Scientist: The target is the SOS-response transcriptional repressor LexA from Plesiocystis pacifica, and the binder is an antibody Fv, numbered sequentially along each chain.

Target: MNAMDQLKQCRPLTARQARVLELIQVMTTERGYPPTRRELRDRLGLKSTTSVQEYLKALQAKGRIQLDAKVGRGIRIMGLLYLEK

Starting design: VH: DVQLQESGPSLVKPSQTLSLTCSVTGDSITIGYLSWIRKFPGNRLEYMGYVFLSGFAYYNPSLKSRISITRDTSKNQYYLDLNSVTTEDTATYYCANFSFNYWGQGTLVTVSA VL: DIVLTQSPATLSVTPGNSVSLSCRASQSVSRYLHWYQQKSHESPRLLIKFASQLASGIPSRFSGSGSGTDFTLSINSVETEDFGMYFCQQSYRDPFTFGGGTKLEIK

Predicted complex (target, then binder):
Amino acid sequence: MNAMDQLKQCRPLTARQARVLELIQVMTTERGYPPTRRELRDRLGLKSTTSVQEYLKALQAKGRIQLDAKVGRGIRIMGLLYLEK
Amino acid sequence: DVQLQESGPSLVKPSQTLSLTCSVTGDSITIGYLSWIRKFPGNRLEYMGYVFLSGFAYYNPSLKSRISITRDTSKNQYYLDLNSVTTEDTATYYCANFSFNYWGQGTLVTVSA
Amino acid sequence: DIVLTQSPATLSVTPGNSVSLSCRASQSVSRYLHWYQQKSHESPRLLIKFASQLASGIPSRFSGSGSGTDFTLSINSVETEDFGMYFCQQSYRDPFTFGGGTKLEIK
Repeated sequence: MNAMDQLKQCRPLTARQARVLELIQVMTTERGYPPTRRELRDRLGLKSTTSVQEYLKALQAKGRIQLDAKVGRGIRIMGLLYLEK
Repeated sequence: DVQLQESGPSLVKPSQTLSLTCSVTGDSITIGYLSWIRKFPGNRLEYMGYVFLSGFAYYNPSLKSRISITRDTSKNQYYLDLNSVTTEDTATYYCANFSFNYWGQGTLVTVSA
Repeated sequence: DIVLTQSPATLSVTPGNSVSLSCRASQSVSRYLHWYQQKSHESPRLLIKFASQLASGIPSRFSGSGSGTDFTLSINSVETEDFGMYFCQQSYRDPFTFGGGTKLEIK
């Protein structure tokens, strides 16, 4: 990964992106596994999973998550957010 | 153990701002987000909103123009401000952690002229 | 908003008997339905999370079932400390909402 790609991954999140990331963390902590795209859509009150996927792509591009498209619960957070033990 | 405690005035006049504090003590582990909930006379509960430790907040759309939820992580305190109150805002106000297994004791706020 | 309707509004029971409380959602909330007990002058106490999981420290005489729109809280062999209000709450969609409550009282 070159320096420009690393700089892209350091960029700050928008407020909407930050809400999605923190919700993924909270939902994962509560359940012991990450949410599906449908569960995120419904929690956020969005009309489609396409909107959710746009947030997830942005979070991955900014280095905050990794996505496994072959797994329904394939969201992995790439760093610690503050969590209840 | 985590302990939550609400504090603030018990009486607020109409059109003023209701301001409450939730103080978090005990275990050094902090919570994911803190929620504010209120219980009206007649046992109706309303979820008001939450704030993440990052400072991002979500507000119930029914309150969006009047509500602010903030925090001071260095003091382990969370704040509720509700602007332009009416007598319909008379309720017992609670704070709770994100999984709702810890609640404050609740504080009754009466809005009266 | 998702409306949760609890029934009955009041339930009278003799200690030692068993009861079931109903919560119905206006649209599916999957399993993201939770139950609370609230006694007079106390804060809500989490009993059941995610429809059927017993919360920490809650006696096993409490149980929950259901998914989607229809949920039940069951109390086997009601004890005198169980009297009070019971609320359901959904965490499926923001904003979270609560049911109107069921009052459990001594017969």

How does it sit?

Colleague: Mostly against target helices. Heavy-chain Tyr33, Phe52, Phe56 and Phe98 cover the stretch from Ala15 to Glu30. Light-chain Tyr32 and Phe50 meet the target's Arg31, while the third light-chain loop lies along Asp42 and Arg43. All structures and outcomes here are computer predictions, with nothing measured at the bench.

Scientist: The first trial changes heavy-chain threonine 30 to lysine and light-chain tyrosine 92 to asparagine. What do the originals touch?

Colleague: Thr30 grazes the target's Glu84, while Tyr92 packs against and hydrogen-bonds to Asp42, with a backbone bond to Arg43. The pair underperforms in silico and has no reliable pose. Asparagine may cover Asp42 less well, but either replacement could be responsible.

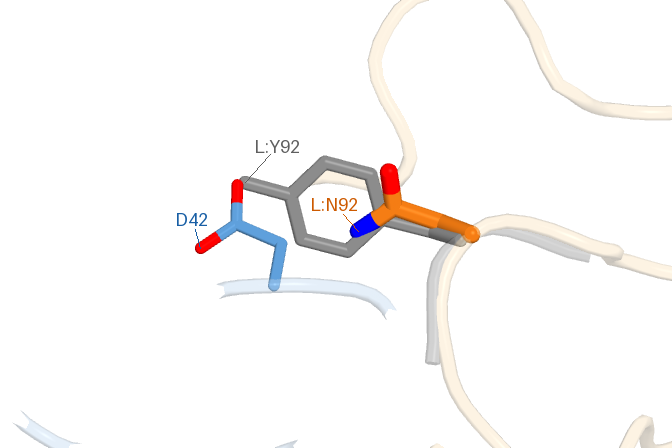
Light-chain tyrosine 92 to asparagine near Asp42, with the old side chain gray, the new one orange and target residues blue. Only one of the repeated predictions is pictured each time, with dashes for its possible hydrogen bonds; a bond that most other predictions lack is treated as absent in the text.

Scientist: What about heavy-chain tyrosine 33 to valine with light-chain aspartate 94 to glutamate?

Colleague: Tyr33 rests on the target's Val26 and hydrogen-bonds to Arg43; Asp94 forms salt bridges with Arg19 and Arg43. The modelled interaction gets far weaker, leaving the placement uncertain. Valine cannot supply that hydrogen bond, and glutamate may hold its charge too far out.

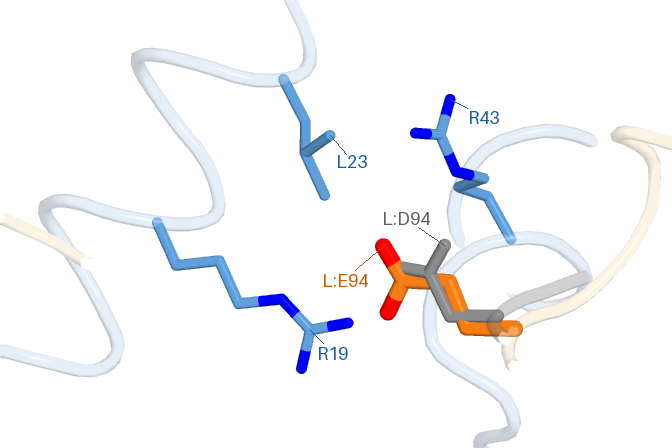
Light-chain aspartate 94 to glutamate, overlaid on the earlier pose with the target's Arg19, Leu23 and Arg43.

Scientist: And heavy-chain tyrosine 33 to glutamine, plus heavy-chain phenylalanine 56 to tyrosine?

Colleague: Tyr33 again spans the target's Val26 and Arg43, and Phe56 lies against Ala15 and Arg19. This ranks far lower, without a dependable structure. Glutamine can hydrogen-bond but lacks the ring, which may matter, though the added hydroxyl at 56 could also contribute.

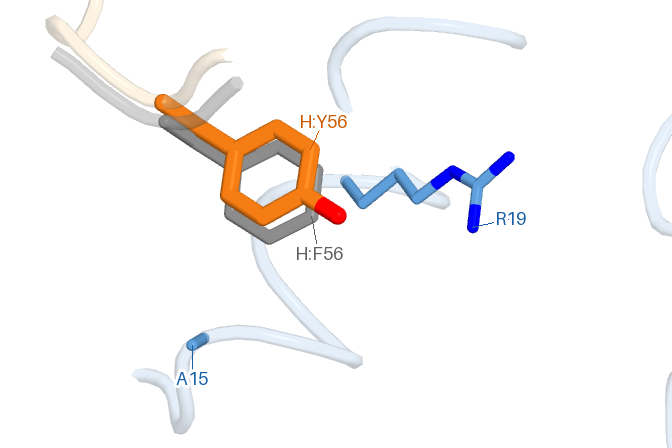
Heavy-chain phenylalanine 56 to tyrosine beside the target's Ala15 and Arg19.

Scientist: How does light-chain tyrosine 92 to histidine fare alone?

Colleague: It replaces the ring bonded to the target's Asp42. The variant comes out ahead in the prediction and becomes the incumbent. Histidine keeps both the packing and the hydrogen bond with Asp42. A compact ring able to carry some positive charge plausibly suits that acidic neighbour.

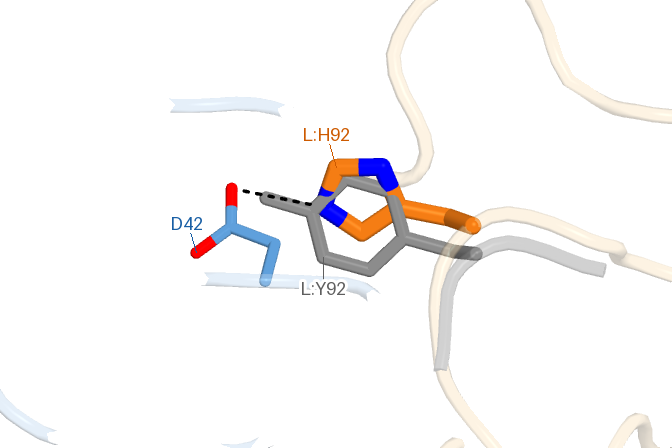
Light-chain tyrosine 92 to histidine beside the target's Asp42.

Scientist: What happens with heavy-chain tyrosine 58 to glutamine and light-chain phenylalanine 96 to tryptophan?

Colleague: Tyr58 brushes the target's Arg19, and Phe96 leans on Arg43. Together the replacements fall far behind the incumbent in the prediction, with no trustworthy pose. Tryptophan might crowd Arg43, or Arg19 might need a ring nearby.

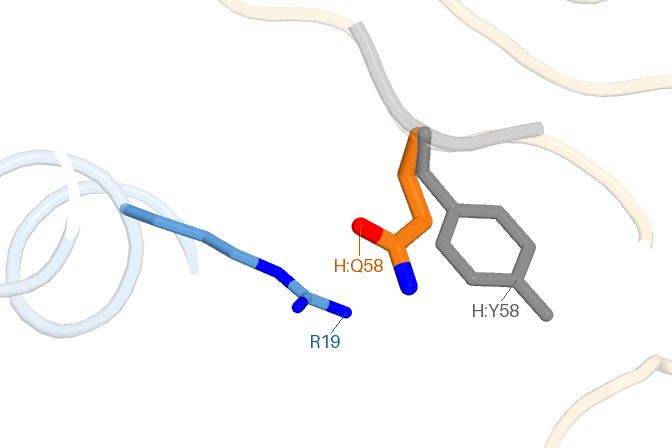
Heavy-chain tyrosine 58 to glutamine, overlaid on the earlier pose with the target's Arg19.

Scientist: Take heavy-chain threonine 30 to histidine with light-chain serine 91 to glutamine.

Colleague: Both originals make only glancing contact, Thr30 with the target's Lys85 and Ser91 with Arg31 and Arg43. The variant underperforms badly in silico and finds no convincing position. Those contacts explain little, although there may be no room for larger side chains.

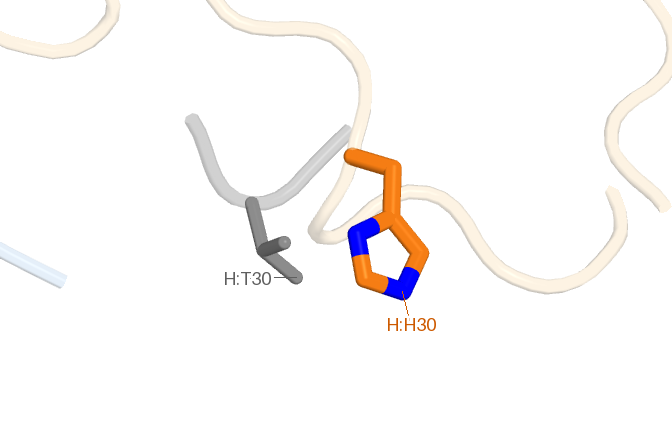
Heavy-chain threonine 30 to histidine, overlaid on the earlier pose, with no target residue close enough to draw.

Scientist: And heavy-chain tyrosine 33 to arginine by itself?

Colleague: That removes the ring on the target's Val26 and the hydroxyl bonded to Arg43. It ranks far lower, and its pose is unreliable. Arginine would bring positive charge near Arg43, but since all three variants lacking this tyrosine suffer, losing the tyrosine itself is the likelier common cause.

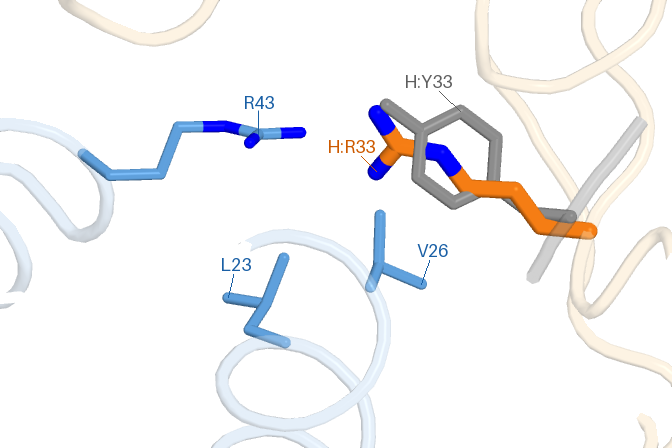
Heavy-chain tyrosine 33 to arginine, overlaid on the earlier pose with the target's Leu23, Val26 and Arg43.

Scientist: What does heavy-chain serine 54 to tyrosine do?

Colleague: Ser54 hydrogen-bonds to the target's Glu22. With tyrosine, the modelled interaction gets weaker. The new side chain packs against the target's Leu81 and bonds to its backbone, while heavy-chain Leu53 picks up Tyr82. These contacts near the target's tail apparently fail to compensate for losing the Glu22 bond.

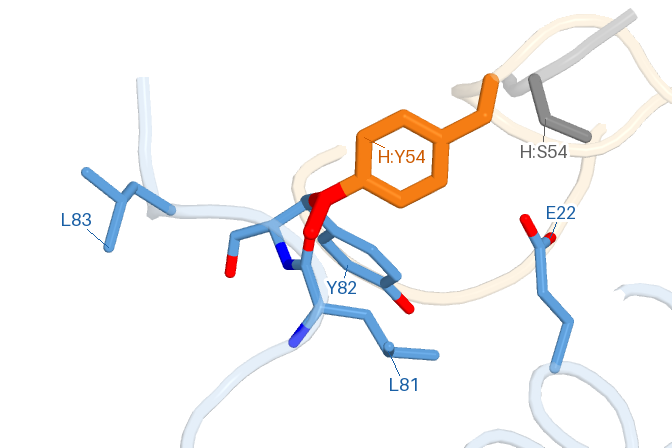
Heavy-chain serine 54 to tyrosine with the target's Glu22, Leu81, Tyr82 and Leu83.

Scientist: How about light-chain aspartate 94 to glycine?

Colleague: The aspartate pairs with the target's Arg19 and Arg43. Glycine comes out far behind in the prediction, with no well-defined complex. Losing the charge probably leaves both arginines without their partner. The earlier glutamate variant hints that length matters too, though it carries a second replacement.

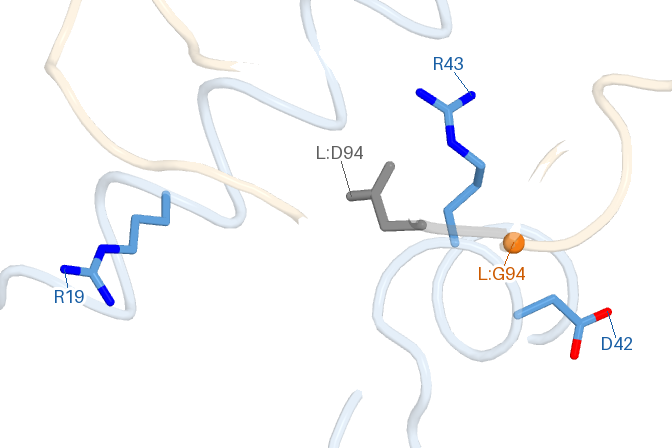
Light-chain aspartate 94 to glycine with the target's Arg19, Asp42 and Arg43.

Scientist: Consider heavy-chain phenylalanine 98 to serine with light-chain arginine 93 to tryptophan.

Colleague: In the incumbent, Phe98 covers the target's Val26, Thr29 and Glu30, while Arg93 only skims Asp42 and Arg43. The pair outperforms it in silico and takes its place. Trp93 packs against Asp42, and Ser98 just reaches Thr29 and Glu30.

The binder also shifts. Heavy-chain Tyr33 trades its Arg43 bond for Glu30, heavy-chain Tyr50 meets Val26, and heavy-chain Phe52 leaves Glu22 and Leu23. Tryptophan's broad face may help, as may a small polar residue near Glu30, but their contributions cannot be separated.

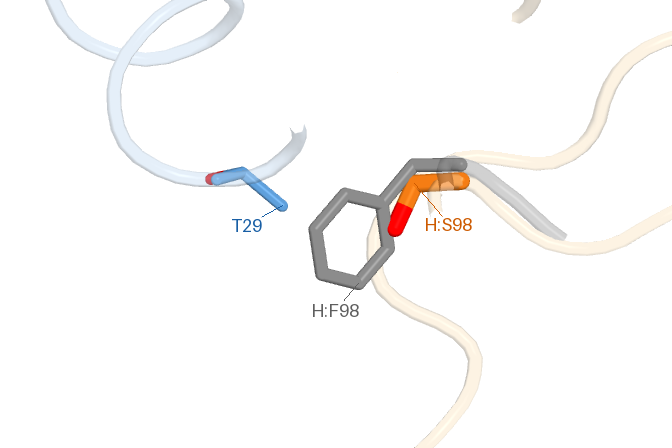
Heavy-chain phenylalanine 98 to serine near the target's Thr29, with the old binder overlaid on the new pose.

Scientist: What about two heavy-chain replacements, phenylalanine 56 to leucine and phenylalanine 100 to leucine?

Colleague: Phe56 now lies against the target's Arg19 and Glu22; Phe100 has no lasting target contact. The modelled interaction gets stronger, making this the incumbent. Leu56 settles against Ala15, Ala18 and Arg19. Heavy-chain Tyr33 returns from Glu30 to Arg43, Phe52 regains Glu22 and Leu23, and Tyr50 leaves Val26. Leucine may fit the small alanines better, although Leu100, still without steady contact, could act indirectly.

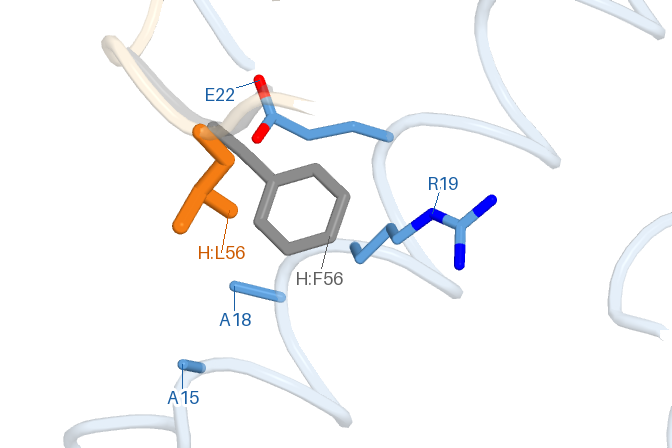
Heavy-chain phenylalanine 56 to leucine with the target's Ala15, Ala18, Arg19 and Glu22, the old binder overlaid on the new pose.

Scientist: And heavy-chain serine 28 to aspartate?

Colleague: Ser28 has no consistent contact with the target. The variant ranks about level, so the incumbent stays. Aspartate finds no regular partner either, which probably explains why its charge matters so little.

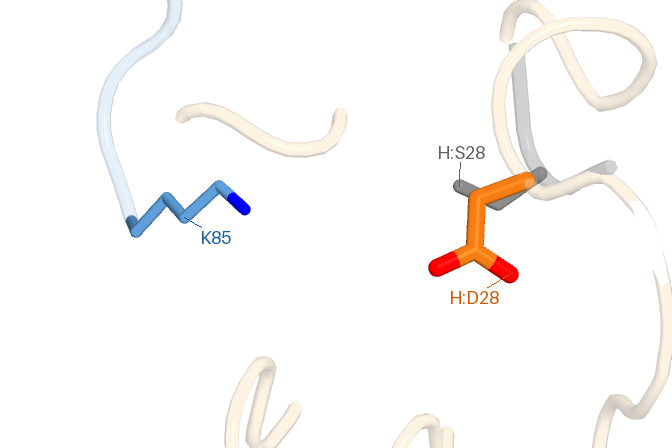
Heavy-chain serine 28 to aspartate with the target's Lys85.

Scientist: How do heavy-chain leucine 56 to methionine and light-chain phenylalanine 50 to threonine fare?

Colleague: Leu56 covers the target's Ala15, Ala18 and Arg19, and Phe50 rests against Arg31. The modelled interaction becomes much weaker. Met56 merely grazes Glu22, and Thr50 the target's Tyr33. Heavy-chain Tyr33 gains Glu30 and light-chain Ser91 gains a backbone bond to Arg31, but heavy-chain Phe52, Tyr58 and Ser98 lose contacts with Leu23, Arg19 and Glu30, respectively. Giving up packing at two separate sites probably loosens the fit.

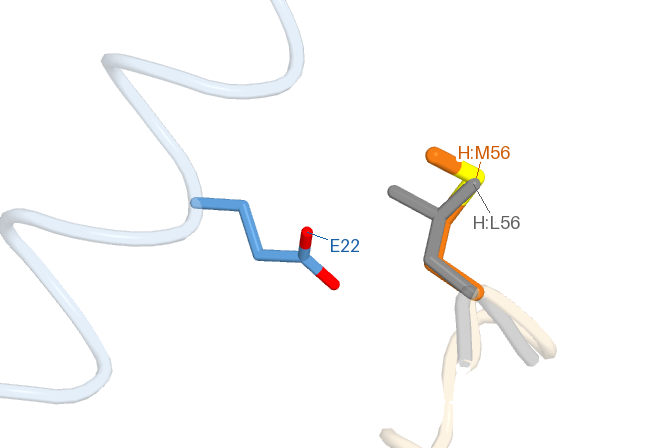
Heavy-chain leucine 56 to methionine near the target's Glu22, with the old binder overlaid on the new pose.

Scientist: What of heavy-chain serine 98 to phenylalanine with light-chain aspartate 94 to methionine?

Colleague: Ser98 now hydrogen-bonds to the target's Glu30, and Asp94 still bridges Arg19 and Arg43. This underperforms by a wide margin in silico, with no credible pose. Neither new side chain can reproduce those polar interactions. Earlier designs accommodate Phe98, so the missing aspartate is the likelier cause.

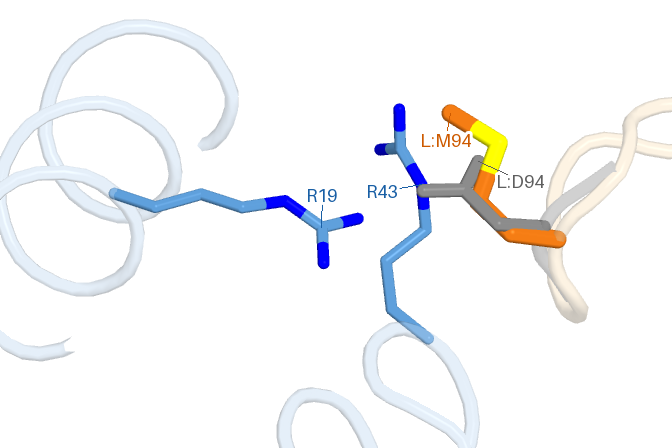
Light-chain aspartate 94 to methionine, overlaid on the earlier pose with the target's Arg19 and Arg43.

Scientist: And light-chain tyrosine 32 to phenylalanine, together with light-chain aspartate 94 to methionine?

Colleague: Tyr32 packs against and hydrogen-bonds to the target's Arg31 and Glu39, while Asp94 holds the Arg19 and Arg43 pair. The variant ranks far lower, and its placement is unresolved. Phenylalanine lacks the bonding hydroxyl, but losing Asp94 could account for the drop by itself.

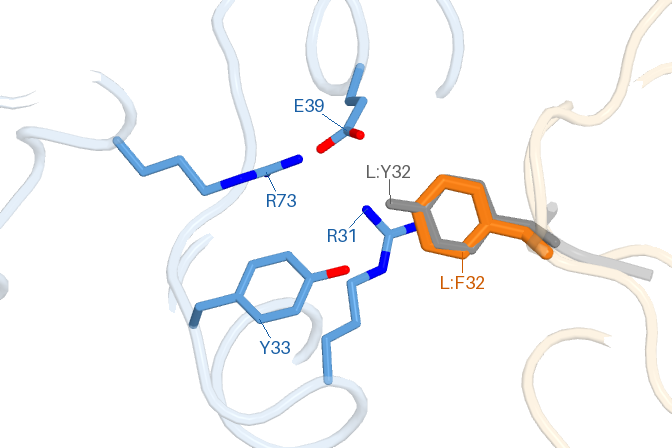
Light-chain tyrosine 32 to phenylalanine with the target's Arg31, Tyr33, Glu39 and Arg73.

Scientist: Which design ranks highest overall?

Colleague: The one carrying light-chain His92 and Trp93 with heavy-chain Leu56, Ser98 and Leu100. It comes out far ahead of the start in the prediction, and its modelled interface is confident.

Final design: VH: DVQLQESGPSLVKPSQTLSLTCSVTGDSITIGYLSWIRKFPGNRLEYMGYVFLSGLAYYNPSLKSRISITRDTSKNQYYLDLNSVTTEDTATYYCANSSLNYWGQGTLVTVSA VL: DIVLTQSPATLSVTPGNSVSLSCRASQSVSRYLHWYQQKSHESPRLLIKFASQLASGIPSRFSGSGSGTDFTLSINSVETEDFGMYFCQQSHWDPFTFGGGTKLEIK

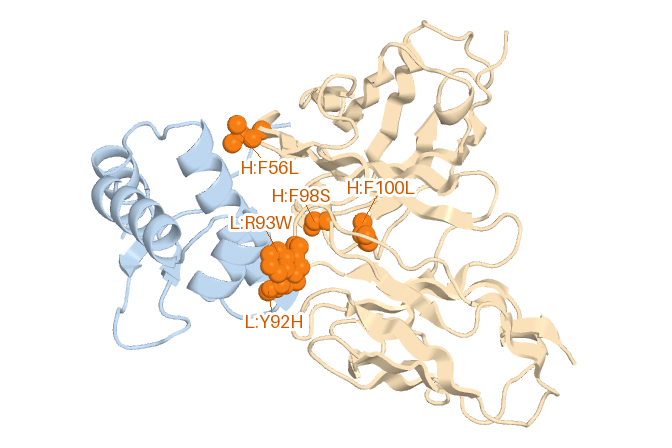
The whole final complex, with the target pale blue, the binder pale orange and side chains that differ from the start as orange spheres.

Scientist: So what does this target want from a binder?

Colleague: The predictions favor a short acidic side chain at light-chain 94, pairing with the target's Arg19 and Arg43, and tyrosine at heavy-chain 33, spanning Val26 and Arg43. Single replacements also support histidine at light-chain 92 for Asp42 and serine at heavy-chain 54 for Glu22.

With less direct evidence, they favor leucine at heavy-chain 56 over the target's alanines, serine at heavy-chain 98 beside Glu30, and tryptophan at light-chain 93 against Asp42. Retained aromatic rings complete the modelled interface: heavy-chain Phe52 on Leu23 and Val26, heavy-chain Tyr58 on Arg19, light-chain Tyr32 and Phe50 on Arg31, and light-chain Phe96 on Arg43.

They disfavor removing the charge at light-chain 94, replacing heavy-chain Tyr33, and trading the Glu22 hydrogen bond for contacts with the target's tail.